The target was a glycoside hydrolase family 5 domain-containing protein from uncultured Victivallis sp.

Target sequence: MIESNESDRPQSFRYLSPLRMDNIIYKVHMYMPVSYTHQRHQGGDAIIAYPGMIEGEQWDKAKIRETLQPVRDFQLRHNAKIYVGEFSAIIWAPGAEKYLADCIDLFEEYGWDWTYHAFREWDGWSLEHEGEGPGKIRKSGDNPRKRLLLEAFRKNRK

Starting minibinder: QRTNGPPFAPEIIRNPELIAPYVLKELDRYGYTEDDLDEMEEQGFISRRFRRILKRGLRRIRQ

In silico complex, binder last:
């Protein structure tokens, strides 16, 4: 099994050479665009919506697909197994559930394994919380992100 | 013990045996317990099958 480092961005797959071993899985993390998924995590006041113009570019499902394309190309060229080890958007990002839905749609279309970031690591990623910003986080038993992920989890039976 | 750093929302469809070692390493690194895995399954965040694999792996690591 190949171990990826914690900053495995999709564009790095352009430079990746596959290992000559059986039963290898390649890990990628999806947080792009980082200004959206990590908004106000380390300060700042920006409120950034998805879909929308982010860092001068339109971000929507087509842009996420473009961003993931180096990983998809690698998968097809080498018949590689892909694992999305982390993906998320901070709970107060407007449109977070749509961002997650668009990601999951593409991961499933491509036949990739994936795990959502994260269970009870920090409340700002949590499906058990919601909030309007740093310091305004509260427990949540039902929210659009949790509903989305639970429905996706129900489809992942084997 | 819980620490700063990423745990997992671990729903794995296709290659559970290839992913489990990575997930186990992160669970152990961040001090997650078998009870956390039970709660994840209860809430529907992981399948019963994957929970079983992970619990067995944690026991082996922590022996």
């Amino acid at each position: 099994m190949i171990e990826s480092n914690e900053s495995d961005r999709p564009q790095s797959f352009r430079y990746l050479s596959p290992l000559r071993m059986d039963n290898i899985i390649y890990k990628v993390h999806m947080y792009m665009p980082v200004s959206y998924t990590h908004q106000r995590h380390q300060g700042g006041d920006a409120i950034i919506a998805y879909p929308g113009m982010i860092e001068g570019e339109q971000w929507d499902k087509a842009k996420i697909r473009e961003t993931l394309q180096p990983v998809r190309d690698f998968q097809l060229r080498h018949n590689a197994k892909i694992y999305v080890g982390e993906f998320s958007a901070i709970i107060w990002a407007p449109g977070a559930e749509k961002y997650l839905a668009d990601c999951i749609d593409l991961f499933e279309e491509y036949g990739w394994d994936w795990t959502y970031h994260a269970f009870r690591e920090w409340d700002g990623w949590s499906l058990e919380h919601e909030g309007e910003g740093p310091g305004k986080i509260r427990k949540s038993g039902d929210n659009p992100r949790k509903r989305l992920l639970l429905e996706a989890f129900r489809k992942n039976r084997k | 013990q819980r620490t700063n750093g990423p745990p997992f929302a671990p729903e794995i469809i296709r290659n559970p045996e290839l992913i489990a070692p990575y997930v186990l390493k992160e669970l152990d690194r961040y001090g997650y317990t078998e009870d956390d895995l039970d709660e994840m399954e209860e809430q529907g965040f992981i399948s019963r099958r994957f929970r079983r694999i992970l619990k067995r792996g944690l026991r082996r690591i922590r022996q």

All the structures and binding outcomes that follow were predicted by a model, and none was measured at the bench.

## Positions 11 and 12

With E to V at position 11 and I to V at position 12 of the binder, predicted binding improved. Both original strand residues had only grazed the target. In a shifted pose, V11 settled against target W114, although binder E39 lost its salt bridge to target R120. Valine suits a strand, which may have helped, but neither substitution was tested alone. This mutant became the current lead.

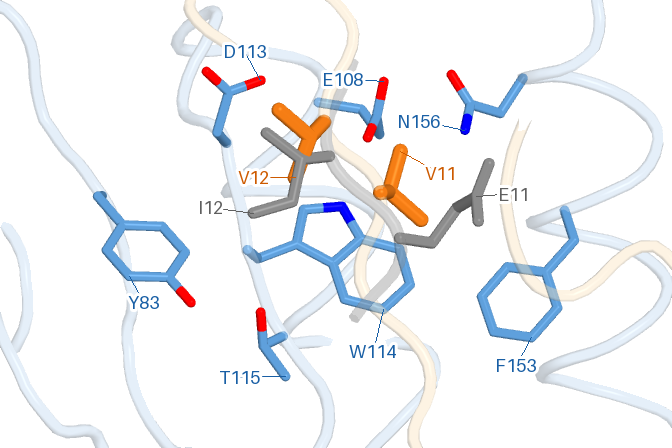
Here are E to V at position 11 and I to V at position 12 near target W114 and F153, with old side chains gray, new ones orange and target residues blue. Here and below, any dashes link polar atoms that lie close in one sampled model; the discussion ignores those that don't recur across predictions.

## Positions 11 and 13

V to E at position 11 and I to P at position 13 greatly weakened predicted binding. The restored glutamate gave up the contact with target W114, while proline, like isoleucine, hardly reached target D113. Lost packing or a constrained backbone just past the strand could have been responsible. Neither substitution was kept.

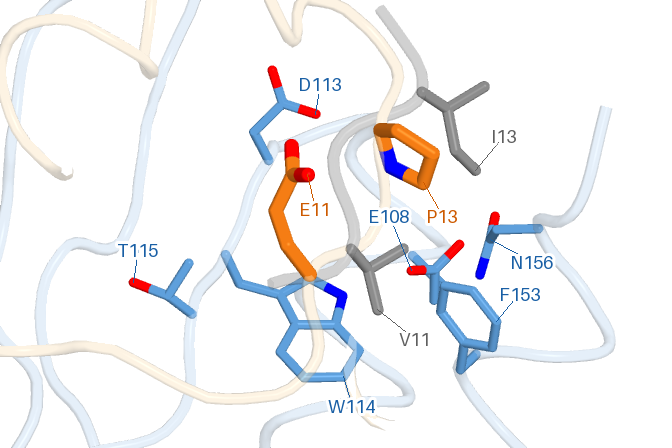
V to E at position 11 and I to P at position 13 appear with target D113, W114 and F153.

## Positions 6 and 14

Once P to F at position 6 and R to S at position 14 were in the sequence, predicted affinity was far lower. Phenylalanine lost proline's loop contacts with target S126 and E128. Serine kept a backbone hydrogen bond to target D113, but lost arginine's salt bridge to E108 and hydrogen bond to W112, presumably for lack of reach. The current lead stayed.

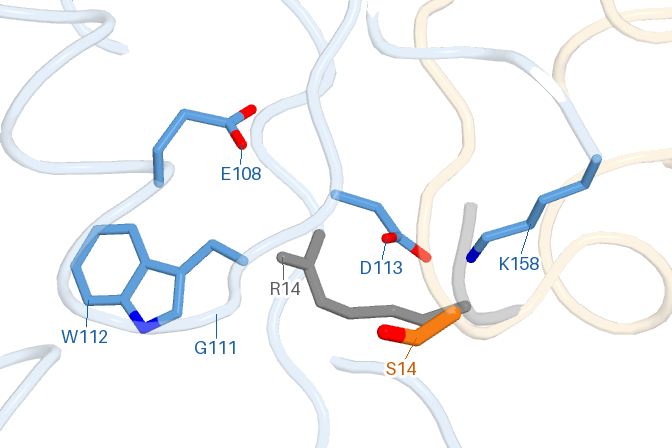
R to S at position 14 appears with target E108, W112 and D113.

## Position 13

The mutant with I to T at position 13 was predicted to bind far more tightly than the current lead. Here we could credit a single substitution. Isoleucine had offered target D113 little, whereas threonine nestled against it and formed a hydrogen bond. A small hydroxyl-bearing residue probably suited this carboxylate better than a hydrocarbon did. T13 was carried forward.

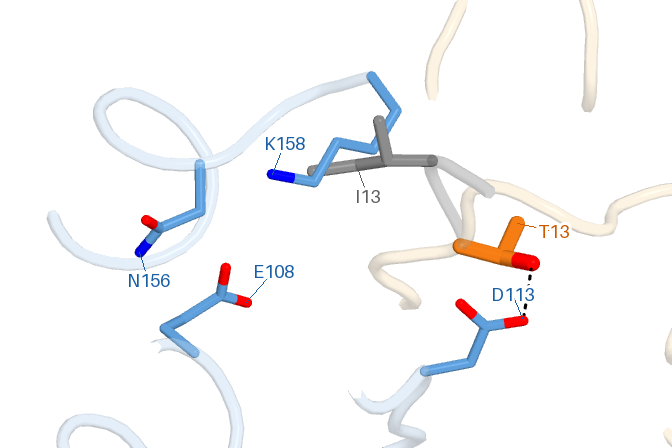
I to T at position 13 is shown with target D113 and N156.

## Position 46

When I to Y at position 46 entered the current lead, predicted binding declined. Both residues merely brushed target F153 from a binder loop, so the added ring found no real partner. Binder A9 also left target Y116, but the contacts gave no clear explanation. Isoleucine stayed.

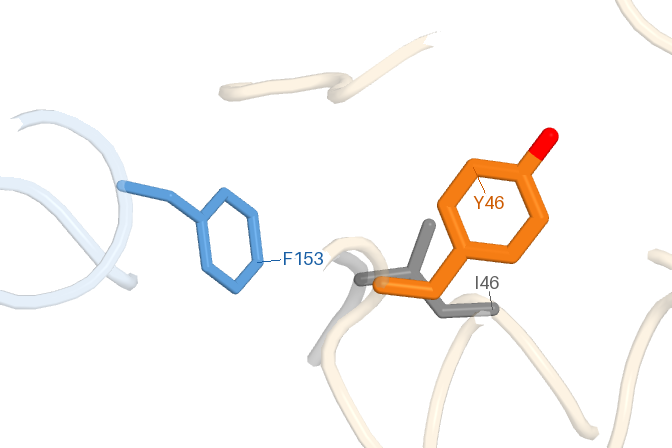
I to Y at position 46 is shown with target F153.

## Positions 11, 12, 22 and 43

The binder bearing V to S at position 11, V to Y at position 12, Y to Q at position 22 and Q to F at position 43 fell far short of the current lead in the predictions. The pose moved, and the binder's strand lost its backbone hydrogen bonds to target W114 and Y116. In the first helix, Q22 still met target Y83, but no longer M1 or K27. Broken strand pairing was a plausible cause, though no single substitution could be blamed. All were dropped.

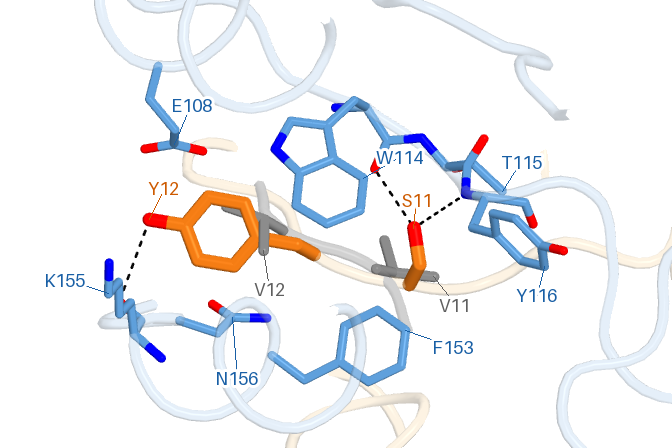
V to S at position 11 and V to Y at position 12 appear with target W114, Y116 and F153.

## Positions 10 and 43

With P to S at position 10 and Q to L at position 43, modelled binding weakened sharply. Proline had occupied a hydrophobic patch formed by target W114, Y116, L127, L149 and F153. In the altered pose, serine scarcely engaged it and lost the backbone bond to Y116, while binder L43 remained peripheral. Serine was probably too small and polar for that patch, and the pair was discarded.

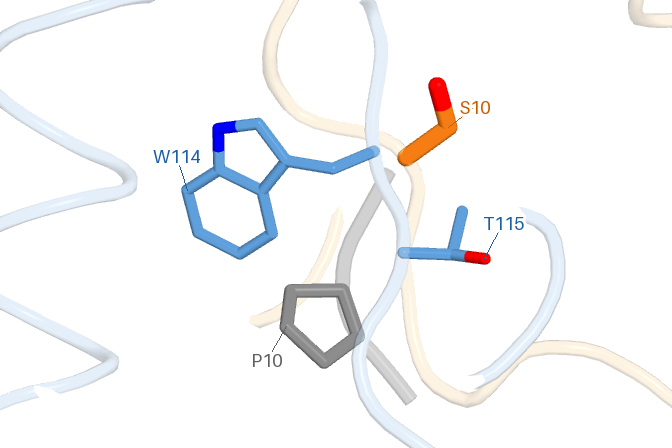
P to S at position 10 appears near target W114 and T115, with the old binder laid onto the new pose.

## Positions 13, 15, 19 and 45

Together, T to Y at position 13, N to Y at position 15, I to L at position 19 and F to R at position 45 greatly weakened predicted binding. The tyrosines removed the side-chain hydrogen bonds to target D113. L19 now lay against that aspartate, and R45 traded target L150 for F153 and N156. Depriving D113 of polar partners likely hurt. The current lead was unchanged.

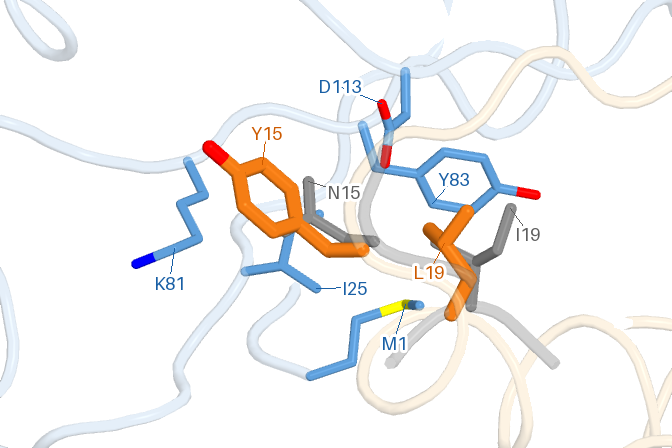
N to Y at position 15 and I to L at position 19 appear with target K81, Y83 and D113.

## Positions 7 and 12

Once P to V at position 7 and V to D at position 12 were in place, computed affinity was far lower. Binder residue 7 moved from target R120 and E128 to E121. Aspartate lost valine's packing against target W114 and F153, and backbone pairing with W114 and Y116 disappeared as the pose changed. A charge probably sat poorly against those aromatic rings. Neither substitution survived.

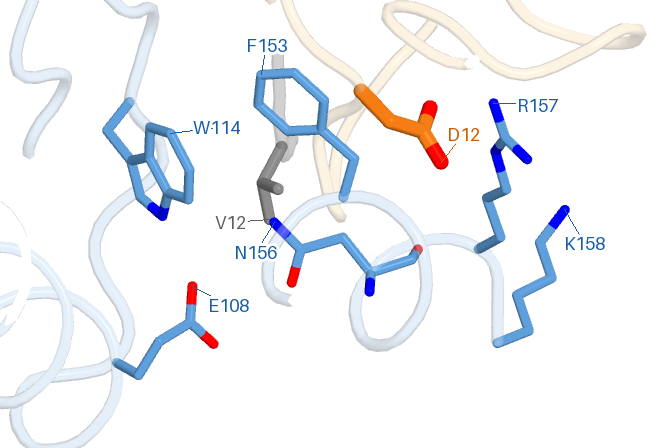
V to D at position 12 is shown with target W114, F153 and N156.

## Positions 13 and 43

The mutant with T to Y at position 13 and Q to M at position 43 was predicted to bind far less tightly than the current lead. Methionine reached target F119 and E128 in a changed pose, but tyrosine again forfeited the hydrogen bond to target D113. That fitted the earlier evidence for threonine, and the mutant was set aside.

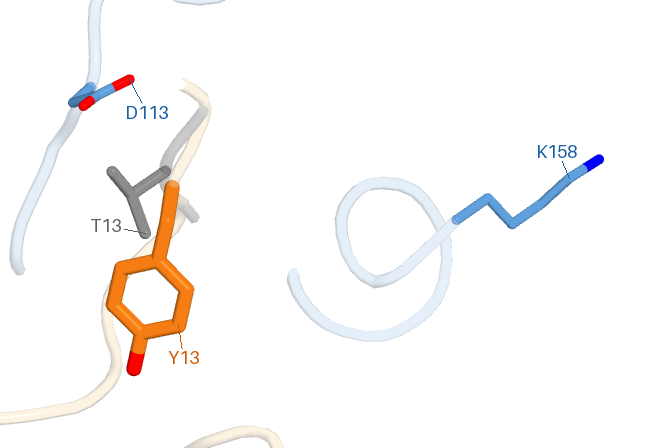
T to Y at position 13 is shown with target D113 and K158.

## Positions 7 and 11

When P to V at position 7 and V to A at position 11 were introduced, predicted binding declined steeply. V7 lost proline's hold on target R120 and E128, and A11 exchanged packing against target T115 for a backbone bond to N156. Binder P10 also slipped off target L127 and L149, suggesting a less well seated strand. The current lead stood.

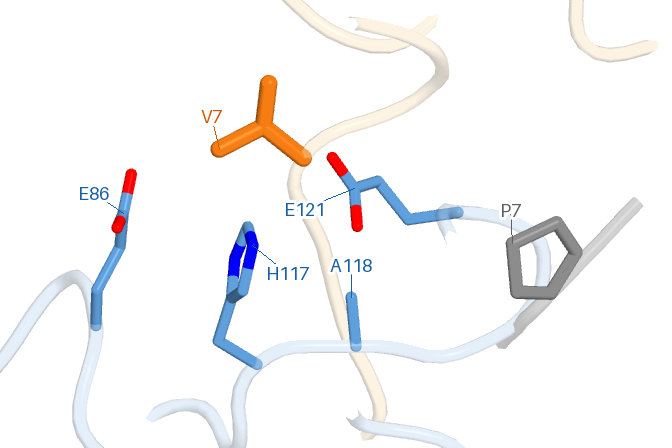
P to V at position 7 appears near target E86, H117 and A118, with the old binder laid onto the new pose.

## Position 8

The binder bearing F to Q at position 8 performed about like the current lead in the predictions. Phenylalanine had only skimmed the target, whereas glutamine met target F119 and hydrogen-bonded to S126. Binder P7, however, lost target R120, so gains and losses along this loop may have cancelled. The substitution was not adopted in this round.

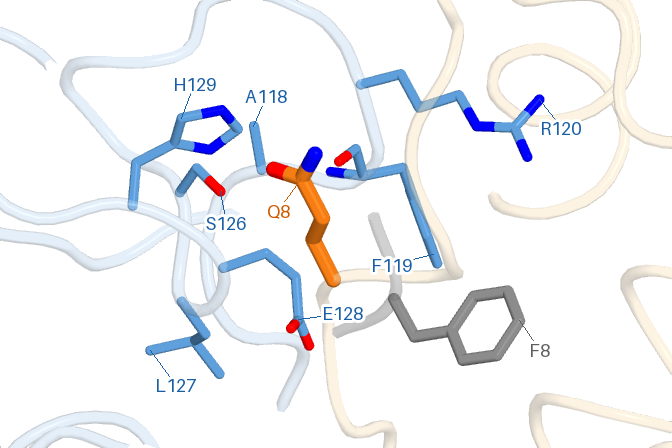
F to Q at position 8 is shown with target F119, S126 and E128.

## Positions 8, 14, 23 and 32

With F to L at position 8, R to Y at position 14, V to R at position 23 and Y to K at position 32, predicted binding weakened greatly. L8 made little contact, and Y14 hydrogen-bonded to target E108. The pose shifted, with R23 and K32 both losing target F119 and K32 also losing R120. Positive charges were probably poor replacements beside a phenyl ring and an arginine. Nothing was carried forward.

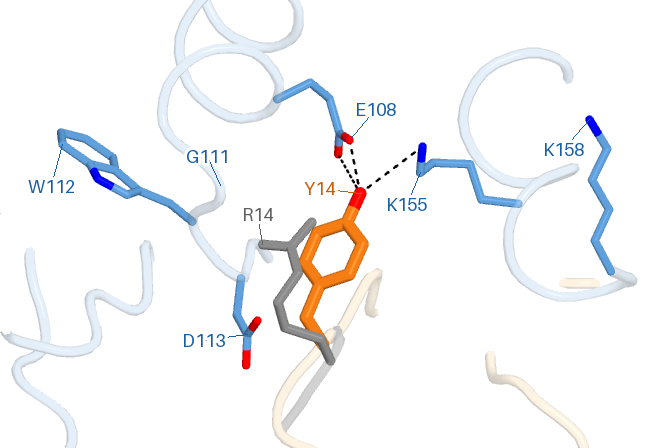
R to Y at position 14 appears with target E108, G111 and D113.

## Positions 4, 11, 14 and 22

N to Q at position 4, V to Y at position 11, R to H at position 14 and Y to M at position 22 sharply weakened modelled binding. Q4 had no lasting contact, and Y11 still met target T115. H14 hydrogen-bonded to target E108 but lost G111, while M22 kept target Y83 but traded M1 and K27 for S4 and I25. With the pose also moving, the cause remained unclear, and the mutant was dropped.

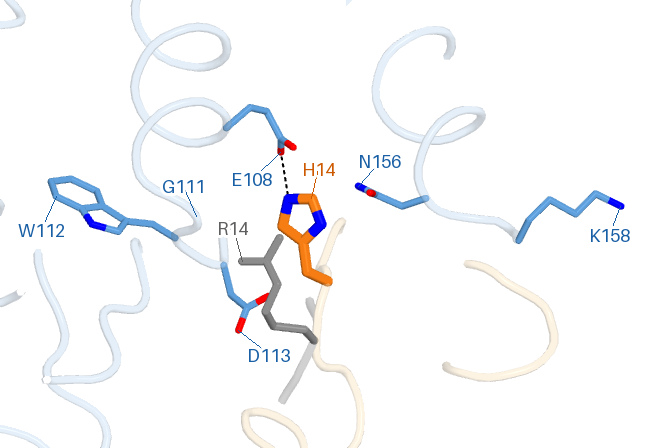
R to H at position 14 appears with target E108, G111 and D113.

## Positions 8, 10, 43 and 45

Once F to Q at position 8, P to V at position 10, Q to E at position 43 and F to L at position 45 were in the sequence, predicted affinity was higher. Q8 hydrogen-bonded to target S126. V10 held the hydrophobic patch and the pairing with target Y116, while binder A9 gained a backbone bond to target A118. Extended pairing seemed the likeliest benefit, since L45 contributed little contact and E43 sat near the like charge of target E128. All four substitutions entered the current lead.

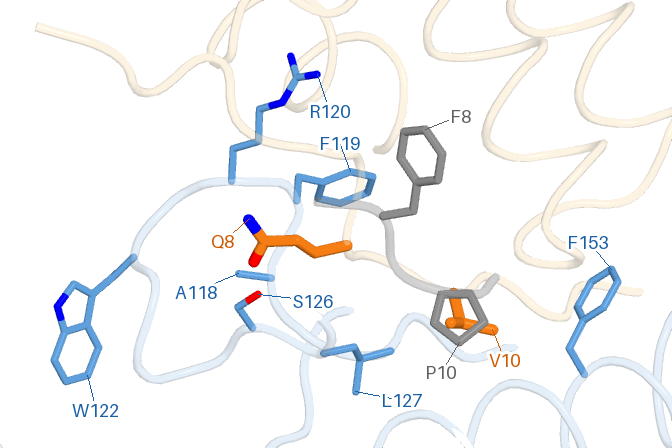
F to Q at position 8 and P to V at position 10 appear with target A118, S126 and F153.

## Position 8 revisited

The mutant with Q to I at position 8 was predicted to bind less tightly than the current lead. Isoleucine touched target A118, F119, S126 and E128, but the hydrogen bond to S126 vanished, as did binder A9's bond to target A118. Broader packing apparently did not repay those losses, so glutamine stayed.

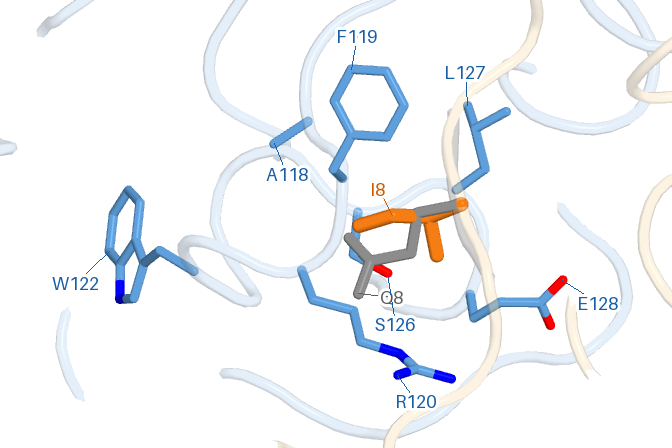
Q to I at position 8 is shown with target A118, F119 and S126.

## Position 10

When V to F at position 10 was introduced, predicted binding declined sharply. The ring kept valine's partners and added target L150. Yet binder A9 lost its bond to target A118, V12 left target N156, and R14 lost a salt bridge to target D113. The extra bulk may have unsettled its neighbours. Valine was retained.

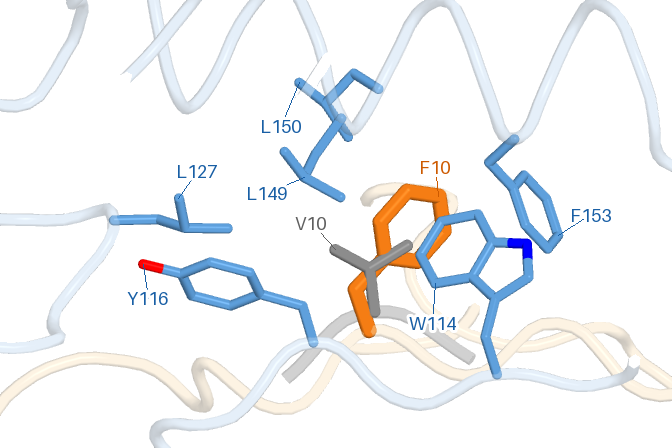
V to F at position 10 is shown with target W114, L149, L150 and F153.

## Position 10 revisited

The binder bearing V to P at position 10 was predicted to underperform the current lead. Proline still paired with target Y116, but lost W114 and F153, and binder A9's bond to target A118 disappeared. This reversal isolated a benefit from valine, perhaps because proline's constrained backbone suited the extended pairing less well. V10 remained.

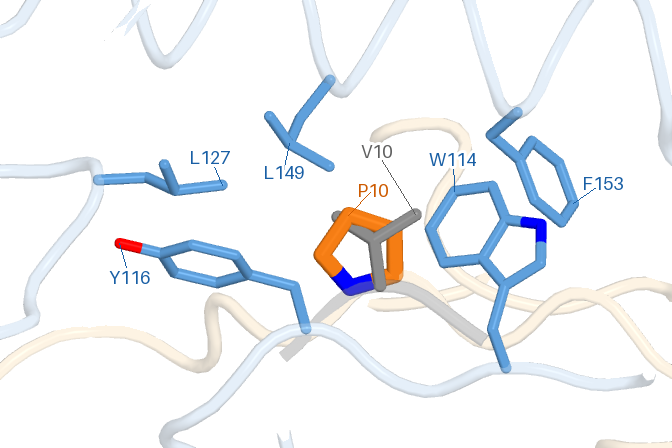
V to P at position 10 is shown with target Y116, L127 and L149.

## Positions 43 and 47

With E to I at position 43 and S to D at position 47, predicted binding weakened. Isoleucine removed the apparent repulsion between the binder's second helix and target E128, while loop residue 47 stayed at the fringe of target F153. The contacts did not explain the decline, and neither substitution was kept.

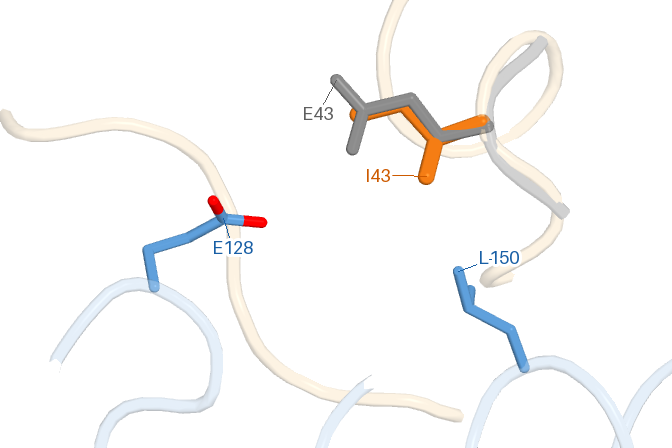
E to I at position 43 is shown with target E128 and L150.

## What the predictions favored

The best design overall was this one: QRTNGPPQAVVVTRNPELIAPYVLKELDRYGYTEDDLDEMEEEGLISRRFRRILKRGLRRIRQ

It carried Q8, V10, V11, V12, T13, E43 and L45. It was predicted to bind far better than the start, with a confidently modelled interface.

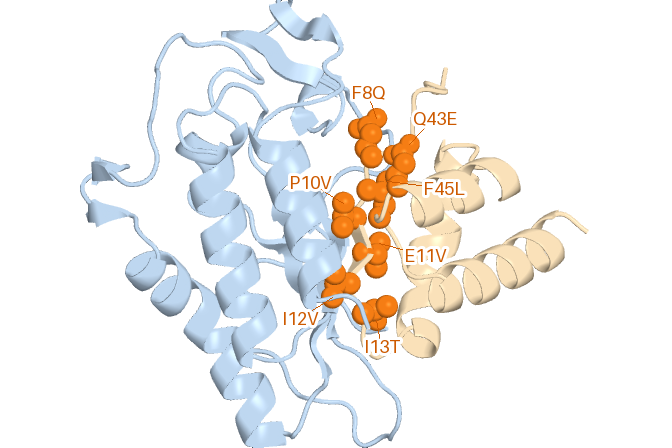
The whole final complex shows the target in pale blue and the binder in pale orange, with side chains that differ from the start as orange spheres.

So what did this target want? Above all, the predictions favored backbone pairing, with binder positions 9, 10 and 12 bonded to target A118, Y116 and W114. Valines suited positions 10 to 12, with V10 and V12 facing the hydrophobic surface around target W114 and F153. At position 10, valine beat both proline and phenylalanine in direct comparisons.

On either side of that strand, the predictions favored polar side chains: glutamine at position 8 for target S126 and, most clearly, threonine at position 13 for target D113. Binder N15 also bonded to D113, and R14 formed salt bridges with target E108 and D113. Farther along, binder I19 and Y22 covered target Y83, while V23 and Y32 covered target F119. These inherited residues were only changed in combination, so their individual importance was less certain.

The predictions disfavored mutants that put bulk at position 10, charge or bulk at position 12, tyrosines around target D113, or positive charges beside target F119. Added packing tended not to pay when it cost backbone pairing or a well-placed hydrogen bond.